# A minibinder against a molybdopterin synthase sulfur carrier subunit

The starting design was an 88-residue minibinder that laid its four-stranded sheet against the molybdopterin synthase sulfur carrier subunit of an Agaricomycetes fungus. Every structure described here, and every verdict on binding, came from computation rather than measurement.

Target sequence: MSITPQHTTEITVLYFAGASTATGLSSQQIQLPAPPSEPFKLSQLSALLVSLHPATNISKVLETSQWSVDAEMVDDPNAVVLKGGEEVAIIPPVSGG

Starting design: SMILERRVRILGWNVEIKLFERKGKLAALVVIRKGDKTIMVWFDNIHKLLGFLDEKDRKRLRKAIKEGRYEEIVELLEKFARQLIEAQ

A model of the two together, with the target as the first chain:
């Protein structure tokens, strides 16, 4: 039996504050779904992260968190394409005040 | 929309501070990095920085916000970043 090489697109997700608590991780290397002709957008990452952490409340954390890609703020996740090698941070807001 | 960005090195950590306006509020992202370590702190409302400042700097921040003194707000965020680094 031979192993067929696949092109894989891998990113690093960083979890802060409540996102880290929800997942039990500070970081995670994630293989994006194999790229067909369609690009993978940051907005699609939420569903992937929920599927990777099914027994957690990560979906609620993601609703209120800010996203960054390579330390740049993201206003619209639908406008950001992940190509592999990015560092995507999930940043819940500071509590209190 | 981005108002100001500052990049500085503090005690061997790379520090990035971004001040911007979102949804009618001043907000800020503070990123500190050393090697594989990254710490990001997101102020969705800049007034939350008050909880991390002494009394003198709280007065500075309130005045800077009221008067739109964005450089001074970034200076206070840098001071906060230094406090984070010193606590590591």
């Amino acid at each position: 039996m031979s192993i067929t090489p696949q092109h894989t697109t891998e990113i690093t997700v960083l979890y802060f504050a409540g996102a880290s608590t929800a997942t039990g991780l500070s970081s995670q290397q994630i293989q994006l779904p194999a790229p067909p002709s369609e690009p993978f957008k940051l907005s699609q990452l939420s569903a992937l992260l929920v599927s990777l952490h099914p027994a957690t409340n990560i979906s609620k954390v993601l609703e209120t968190s800010q996203w960054s890609v390579d330390a740049e703020m993201v206003d619209d996740p639908n406008a950001v394409v992940l190509k592999g090698g990015e560092e995507v941070a999930i940043i819940p807001p500071v509590s209190g005040g | 929309s981005m108002i100001l960005e500052r990049r500085v090195r503090i005690l061997g950590w790379n520090v990035e501070i971004k001040l911007f306006e979102r949804k009618g509020k001043l907000a800020a992202l503070v990123v500190i990095r050393k090697g594989d370590k990254t710490i990001m702190v997101w102020f969705d409302n800049i007034h939350k920085l008050l909880g991390f400042l002494d009394e003198k700097d709280r007065k500075r921040l309130r005045k800077a916000i009221k008067e739109g003194r964005y450089e001074e707000i970034v200076e206070l965020l840098e001071k906060f970043a230094r406090q984070l680094i010193e606590a590591q």

At the centre of the interface, the binder's Phe20, Leu29 and Trp42 gathered around target Met73, while binder Met40 covered a patch formed by target Phe16, Ala71, Ala89 and Ile91. Around this core, binder Lys18, Arg22 and Arg33 formed salt bridges with target Glu72, Asp75 and Glu87, respectively. Binder Phe43, Lys48 and Phe52 met Val94 in the target's C-terminal tail.

Each step applied one or more swaps to the baseline, meaning the best design up to that point. Swapped residues always belong to the binder.

## 1. Phe20 to Met, Arg33 to Asn

Phe20, on the second strand, rested against target Met73, and Arg33, on the third, paired with target Glu87. With Met and Asn in their places, predicted binding suffered, and neither was kept. The variant could not be placed reliably on the target. Asparagine is too short and lacks the charge to reproduce the salt bridge, a plausible cost, although the two effects were not separated.

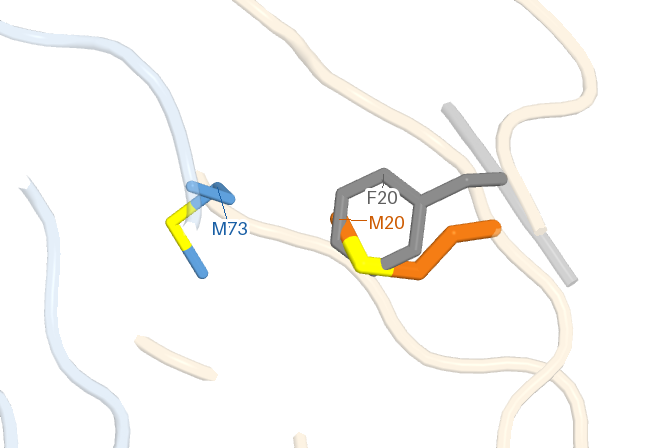
Phe20 to Met beside target Met73, with the old side chain in gray, the new one in orange and target residues in blue. Only one of the repeated predictions is pictured each time, with dashes for its possible hydrogen bonds; the text goes by what most predictions agree on, which may be fewer bonds.

## 2. Arg33 to Lys

This swap kept a positive charge opposite target Glu87. The Lys33 form was predicted to perform worse than the baseline and was set aside. Its position on the target was uncertain, but the result suggested that, in this design, a shorter side chain ending in one amine could not fully replace arginine.

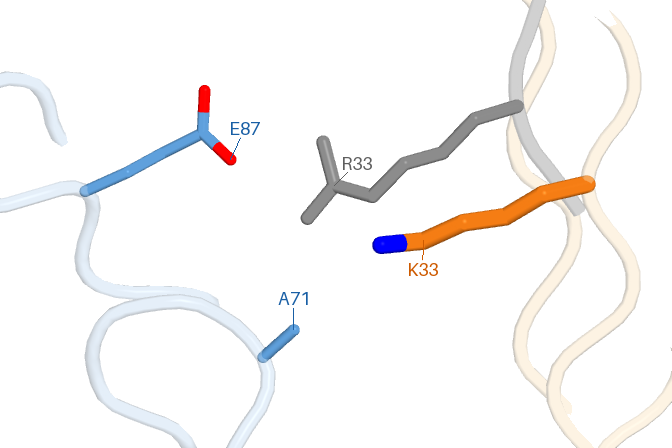
Arg33 to Lys near target Ala71 and Glu87.

## 3. Arg22 to Leu, Arg33 to Tyr, Trp42 to Tyr

Arg22 engaged target Gln66 and Asp75, and Arg33 engaged target Glu87. Trp42, on the fourth strand, lay against target Gln66, Met73, Ile91 and Pro93 and shared a backbone hydrogen bond with target Val94. The triple variant performed worse than the baseline in the prediction and was dropped. No dependable complex emerged, though removing two salt bridges was a likely burden.

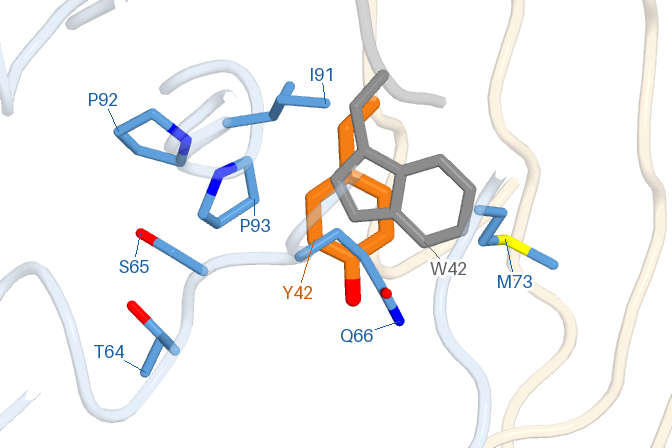
Trp42 to Tyr among target Gln66, Met73, Ile91 and Pro93.

## 4. Glu16 to Thr, Leu29 to Tyr, Asp44 to Pro

Glu16 grazed target Ala71, Leu29 leaned on target Met73, and Asp44, in a loop, touched target Pro93. Carrying all three swaps, the binder was expected to attach less firmly, so the starting design stayed. The new contacts could not be established. Tyrosine may have crowded the core, or proline may have constrained the loop.

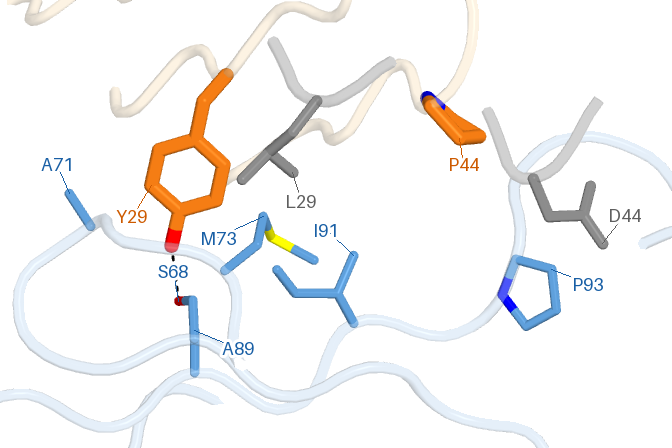
Leu29 to Tyr and Asp44 to Pro, with target Ala71, Met73, Ile91 and Pro93.

## 5. Ile39 to Glu

Ile39, on the fourth strand, made only glancing contact with target Phe16. With glutamate there, predicted binding improved, and the variant became the baseline. Glu39 touched Phe16 just as lightly. Elsewhere, binder Glu5 no longer sat close to the like charge of target Glu72, and binder Thr38 lost its contact with target Leu14. A small shift that eased repulsion may have helped, but the contacts of position 39 itself did not explain the gain.

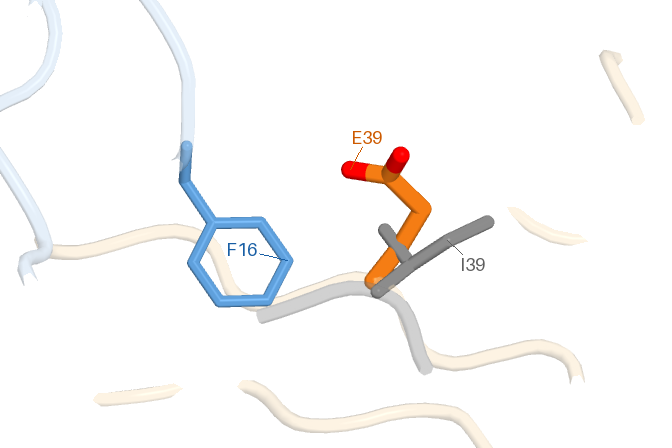
Ile39 to Glu beside target Phe16.

## 6. Leu29 to Ser, Trp42 to Met

In the new baseline, Leu29 rested on target Ile91, and Trp42 still spanned target Gln66, Met73, Ile91 and Pro93. The Ser29 and Met42 form was computed to perform worse and was discarded. It had no trustworthy placement, but both swaps removed nonpolar bulk, which probably left the core less well filled.

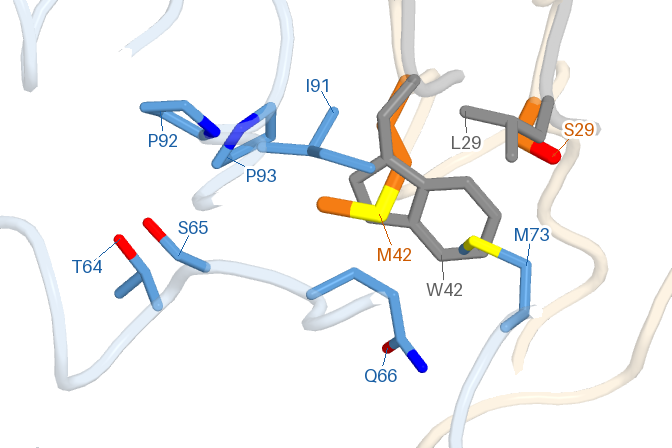
Trp42 to Met and Leu29 to Ser, with target Gln66, Met73, Ile91 and Pro93.

## 7. Glu16 to Arg, Arg22 to Glu, Arg33 to Asn

Glu16 had no regular partner, Arg22 hydrogen-bonded to target Gln66, and Arg33 paired with target Glu87. Against the target, this variant was predicted to fall below the baseline, which was retained. The binding geometry was unresolved. Losing the Glu87 pairing and bringing an acid toward target Asp75 could each have hurt on so acidic a surface.

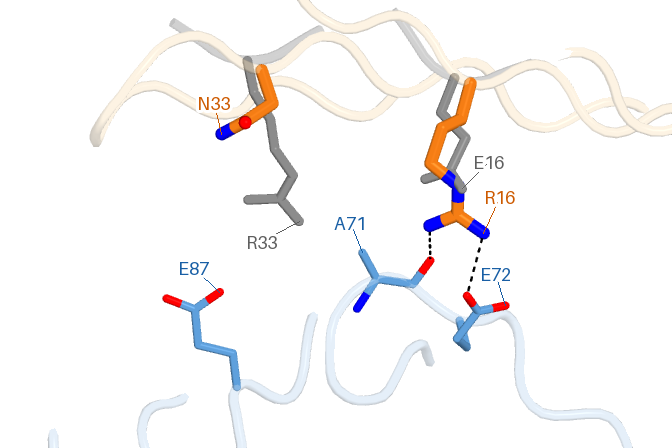
Glu16 to Arg and Arg33 to Asn, with target Ala71, Glu72 and Glu87.

## 8. Leu29 to Ile, Trp42 to His

Leu29 and Trp42 both touched target Ile91, with the tryptophan also covering target Met73. Carrying Ile and His instead, the binder was expected to hold less firmly, and the pair was dropped. No reliable structure showed why. Histidine is smaller and more polar than tryptophan and may have suited this nonpolar patch poorly, while isoleucine's branching could also have altered the fit.

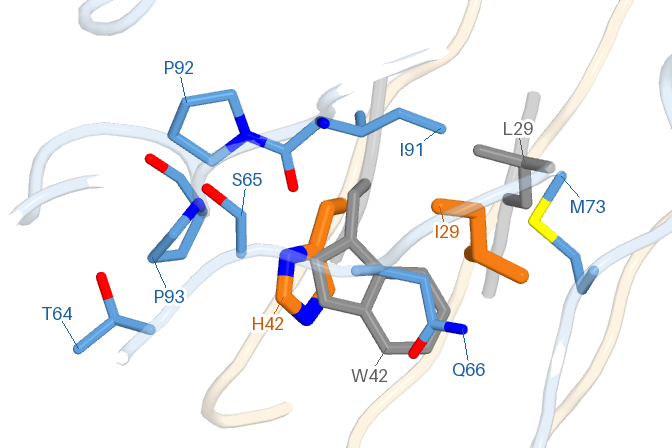
Trp42 to His and Leu29 to Ile, with target Gln66, Met73, Ile91 and Pro93.

## 9. Arg7 to Lys, Lys18 to Arg, Phe52 to Val

Arg7 made no lasting contact. Lys18 reached target Glu72 and the backbone of target Ala71, and Phe52, on the first helix, lay against target Val94. With these swaps, modelled binding suffered and the baseline stood. The complex was too uncertain to interpret, although a small valine may have covered Val94 less well than the ring had.

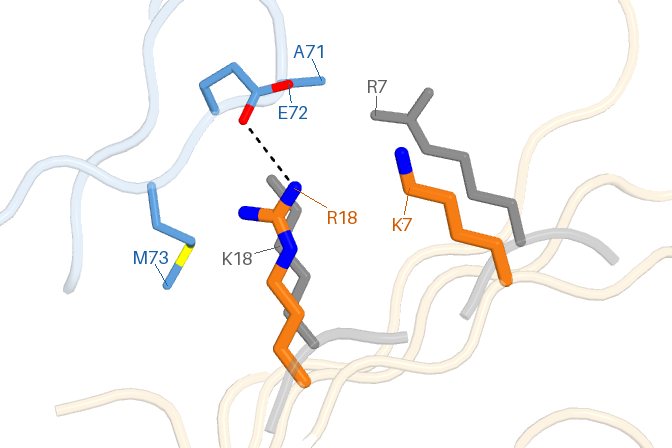
Lys18 to Arg and Arg7 to Lys, with target Ala71, Glu72 and Met73.

## 10. Arg33 to His

The arginine facing target Glu87 was the only residue changed. The His33 form was predicted to perform worse than the baseline and was not kept. Its contacts were undetermined, but histidine, short and mostly uncharged at neutral pH, would be a poor substitute in a salt bridge.

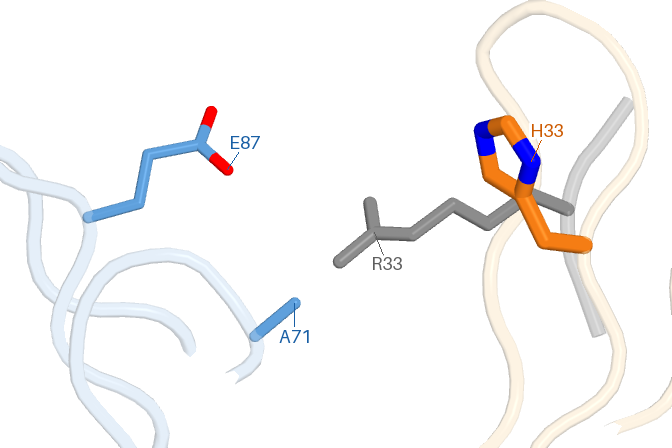
Arg33 to His near target Ala71 and Glu87.

## 11. Phe20 to Ile, Arg33 to Glu, Phe52 to Asp

Phe20 and Phe52 covered target Met73 and Val94, respectively, while Arg33 paired with target Glu87. This variant was computed to perform far worse than the baseline and was rejected. No credible arrangement was found. Glu33 probably repelled Glu87, and Asp52 would have set a charge against a nonpolar side chain, but the share of each swap remained unknown.

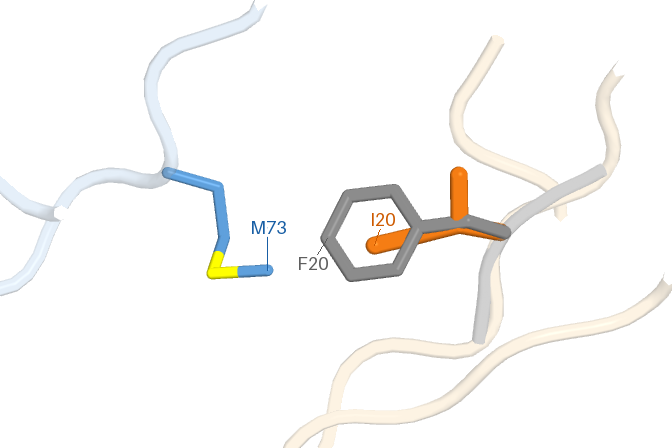
Phe20 to Ile beside target Met73, with the variant laid onto the earlier design's pose.

## 12. Lys18 to Asn, Met40 to Ile

Lys18 bonded to target Ala71 and Glu72, and Met40 stretched across target Phe16, Ala89 and Ile91. Carrying both swaps, the binder was expected to attach far less firmly, and neither went forward. The model gave no clear placement. Asparagine may have forfeited the polar contacts, or isoleucine, branched near the backbone, may have fitted poorly where flexible methionine had lain.

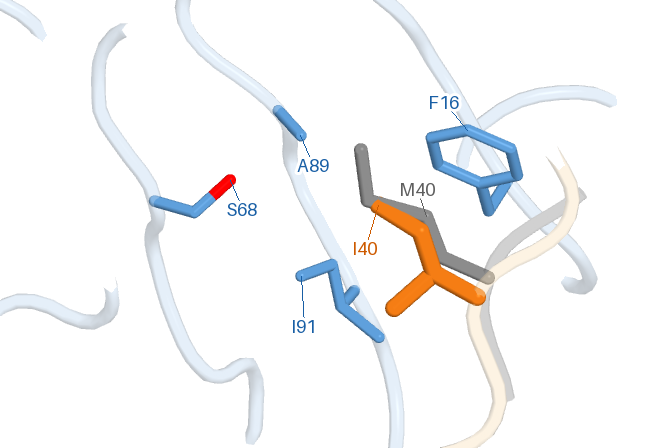
Met40 to Ile among target Phe16, Ser68, Ala89 and Ile91.

## 13. Arg33 to Lys

Lysine again replaced the partner of target Glu87, now in a binder containing Glu39. Predicted binding was essentially unaffected, and the baseline kept its arginine. Lys33 formed no salt bridge and merely brushed target Ala71. Binder Lys18 also lost its hydrogen bond to Ala71, and binder Lys48 its contact with target Gly97. The Glu87 pairing thus appeared dispensable in this setting, perhaps because a positive charge remained nearby. The contacts did not explain the contrast with step 2.

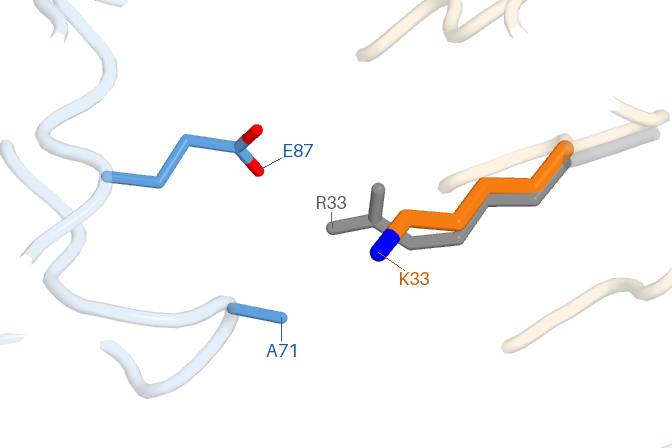
Arg33 to Lys, shown with target Ala71 and Glu87.

## 14. Lys48 to Thr, Phe52 to Met

Both helix residues met the target's tail: Lys48 hydrogen-bonded to the Val94 backbone and lay along Gly96 and Gly97, while Phe52 touched Val94. The Thr48 and Met52 form performed worse than the baseline in the prediction and was dropped. Both new side chains contacted Val94, as did binder Val41, but the hydrogen bond and glycine contacts were gone. Packing around Val94 apparently did not make up for what the larger residues had offered.

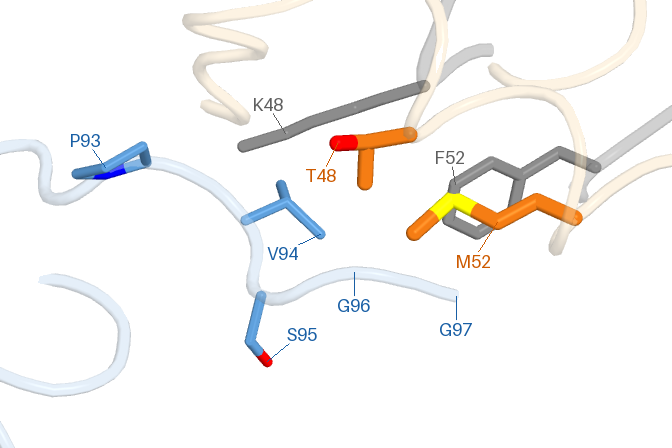
Lys48 to Thr and Phe52 to Met along target Pro93 through Gly97.

## 15. Arg33 to Tyr, Glu39 to Gly, Asp44 to Ser

Arg33 paired with target Glu87, Glu39 skimmed target Phe16, and Asp44 touched target Pro93. The variant was predicted to perform far worse than the baseline and was discarded. It could not be docked with confidence. Glycine may have loosened the strand bearing Met40 and Trp42, compounding the loss of charge at position 33.

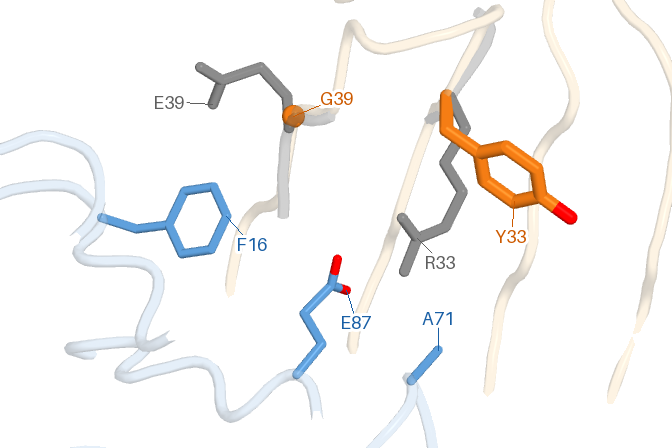
Arg33 to Tyr and Glu39 to Gly near target Phe16, Ala71 and Glu87, with the variant laid onto the earlier design's pose.

## 16. Lys18 to Asn

Lys18 supplied a salt bridge to target Glu72 and a hydrogen bond to the backbone of target Ala71. Carrying Asn18, the binder was expected to attach about as firmly, and the baseline was left unchanged. Asparagine found no regular partner, so the lysine's contacts seemed to contribute little, as often happens with polar pairs that compete with water. This pointed to Met40 to Ile, alone or in combination, as the source of the large loss in step 12.

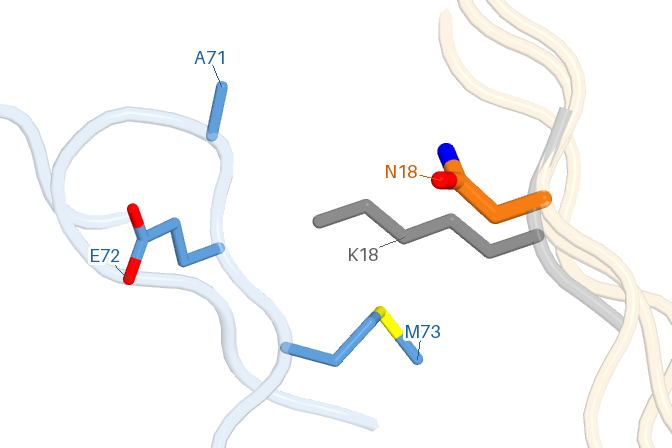
Lys18 to Asn near target Ala71, Glu72 and Met73.

## 17. Glu16 to Leu, Trp42 to Phe

Glu16 had no persistent contact, whereas Trp42 touched target Gln66, Met73, Ile91 and Pro93 and bonded to the backbone of target Val94. With these two swaps, predicted binding improved greatly, and the variant became the baseline.

Leu16 lightly touched target Ala71. Phe42 retained only the Gln66 and Met73 contacts, and binder Asp44 left target Pro93. Meanwhile, binder Arg22 gained a hydrogen bond to the backbone of target Val74, and binder Leu29 and Thr38 settled on target Ala71 and Leu14, respectively. A smaller, wholly nonpolar ring may have let the sheet seat better, which would be consistent with the poorer variants containing Tyr, Met or His there. Removing Glu16's charge near an acidic surface may also have helped, and neither swap could be credited alone.

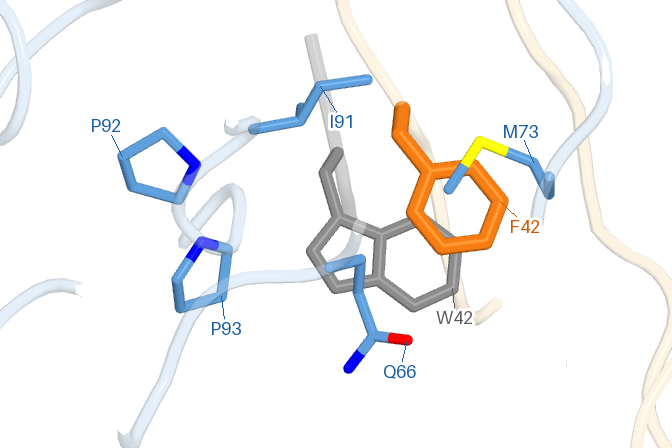
Trp42 to Phe among target Gln66, Met73, Ile91 and Pro93.

## 18. Phe20 to Met, Glu39 to Asp, Glu67 to Lys

Phe20 rested on target Met73, Glu39 grazed target Phe16, and Glu67, on the second helix, had no stable target contact. The triple form was computed to perform better and became the baseline. Met20 and Asp39 kept their predecessors' contacts and Lys67 gained none, so the contacts offered no explanation. A more positive overall charge may have suited the acidic site. Methionine was evidently tolerated here, which cast suspicion on Asn33 in step 1.

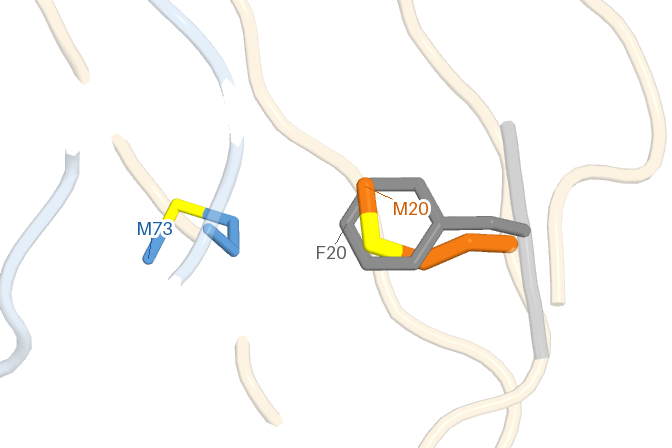
Phe20 to Met against target Met73.

## 19. Met40 to Leu

Met40 lay across Phe16, Ala89 and Ile91 on the target's strands. The Leu40 variant was predicted to perform worse than the baseline, so methionine stayed. Leucine still touched Phe16 and Ile91 but no longer reached Ala89. Together with step 12, this suggested that the patch preferred a long, unbranched side chain to a branched one of similar size.

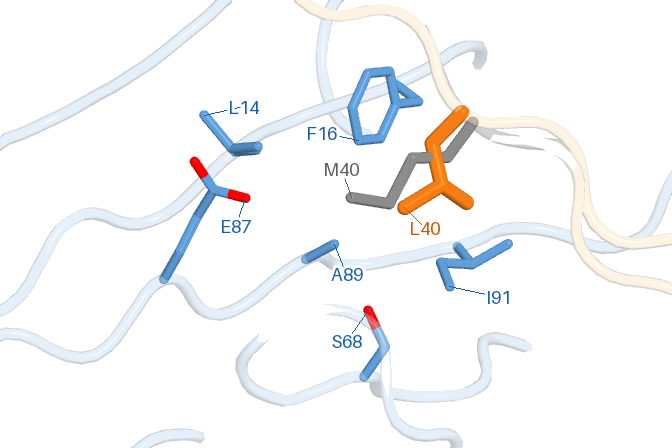
Met40 to Leu among target Leu14, Phe16, Ala89 and Ile91.

## The resulting design and the target's preferences

The best design was that of step 18, with a confidently modelled interface and predicted binding far better than at the start. It carried Glu16 to Leu, Phe20 to Met, Ile39 to Asp, Trp42 to Phe and Glu67 to Lys.

Final design: SMILERRVRILGWNVLIKLMERKGKLAALVVIRKGDKTDMVFFDNIHKLLGFLDEKDRKRLRKAIKKGRYEEIVELLEKFARQLIEAQ

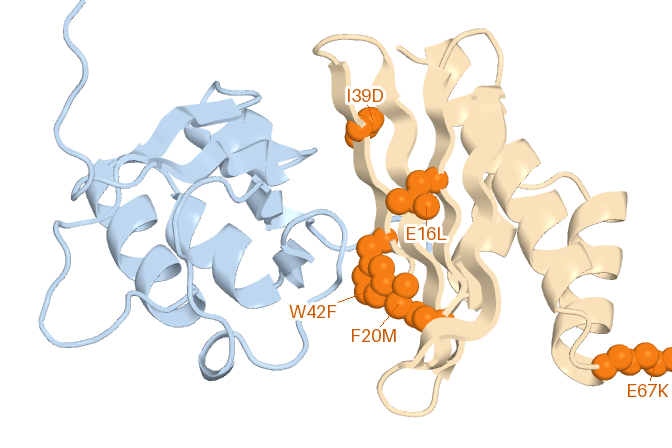
The whole final complex, with the target in pale blue, the binder in pale orange and the side chains that differ from the start as orange spheres.

The predictions favored a well-fitted nonpolar core. Its best-supported element was an unbranched methionine at binder position 40, over target Phe16, Ala89 and Ile91, with binder Thr38 alongside on target Leu14 and Phe16. Binder Met20, Leu29 and Phe42 surrounded target Met73, although Phe42 was favored only as a pair with Leu16. The rings of binder Phe43 and Phe52 covered target Val94.

Around that core, the predictions favored long, positive side chains facing the target's acids: Arg33 opposite target Glu87 and, on less direct evidence, Arg22 beside target Gln66, Val74 and Asp75. Lysine at position 33 sufficed in only one of two settings, whereas Lys18 could give way to asparagine at little predicted cost. An acidic residue was favored at position 39, despite its slight contact.

The predictions argued against branching at position 40 and against neutral or acidic residues at position 33. More tentatively, since these swaps came in groups, they also disfavored polar side chains at positions 29 and 42, smaller or charged replacements for Phe52, and glycine in the fourth strand.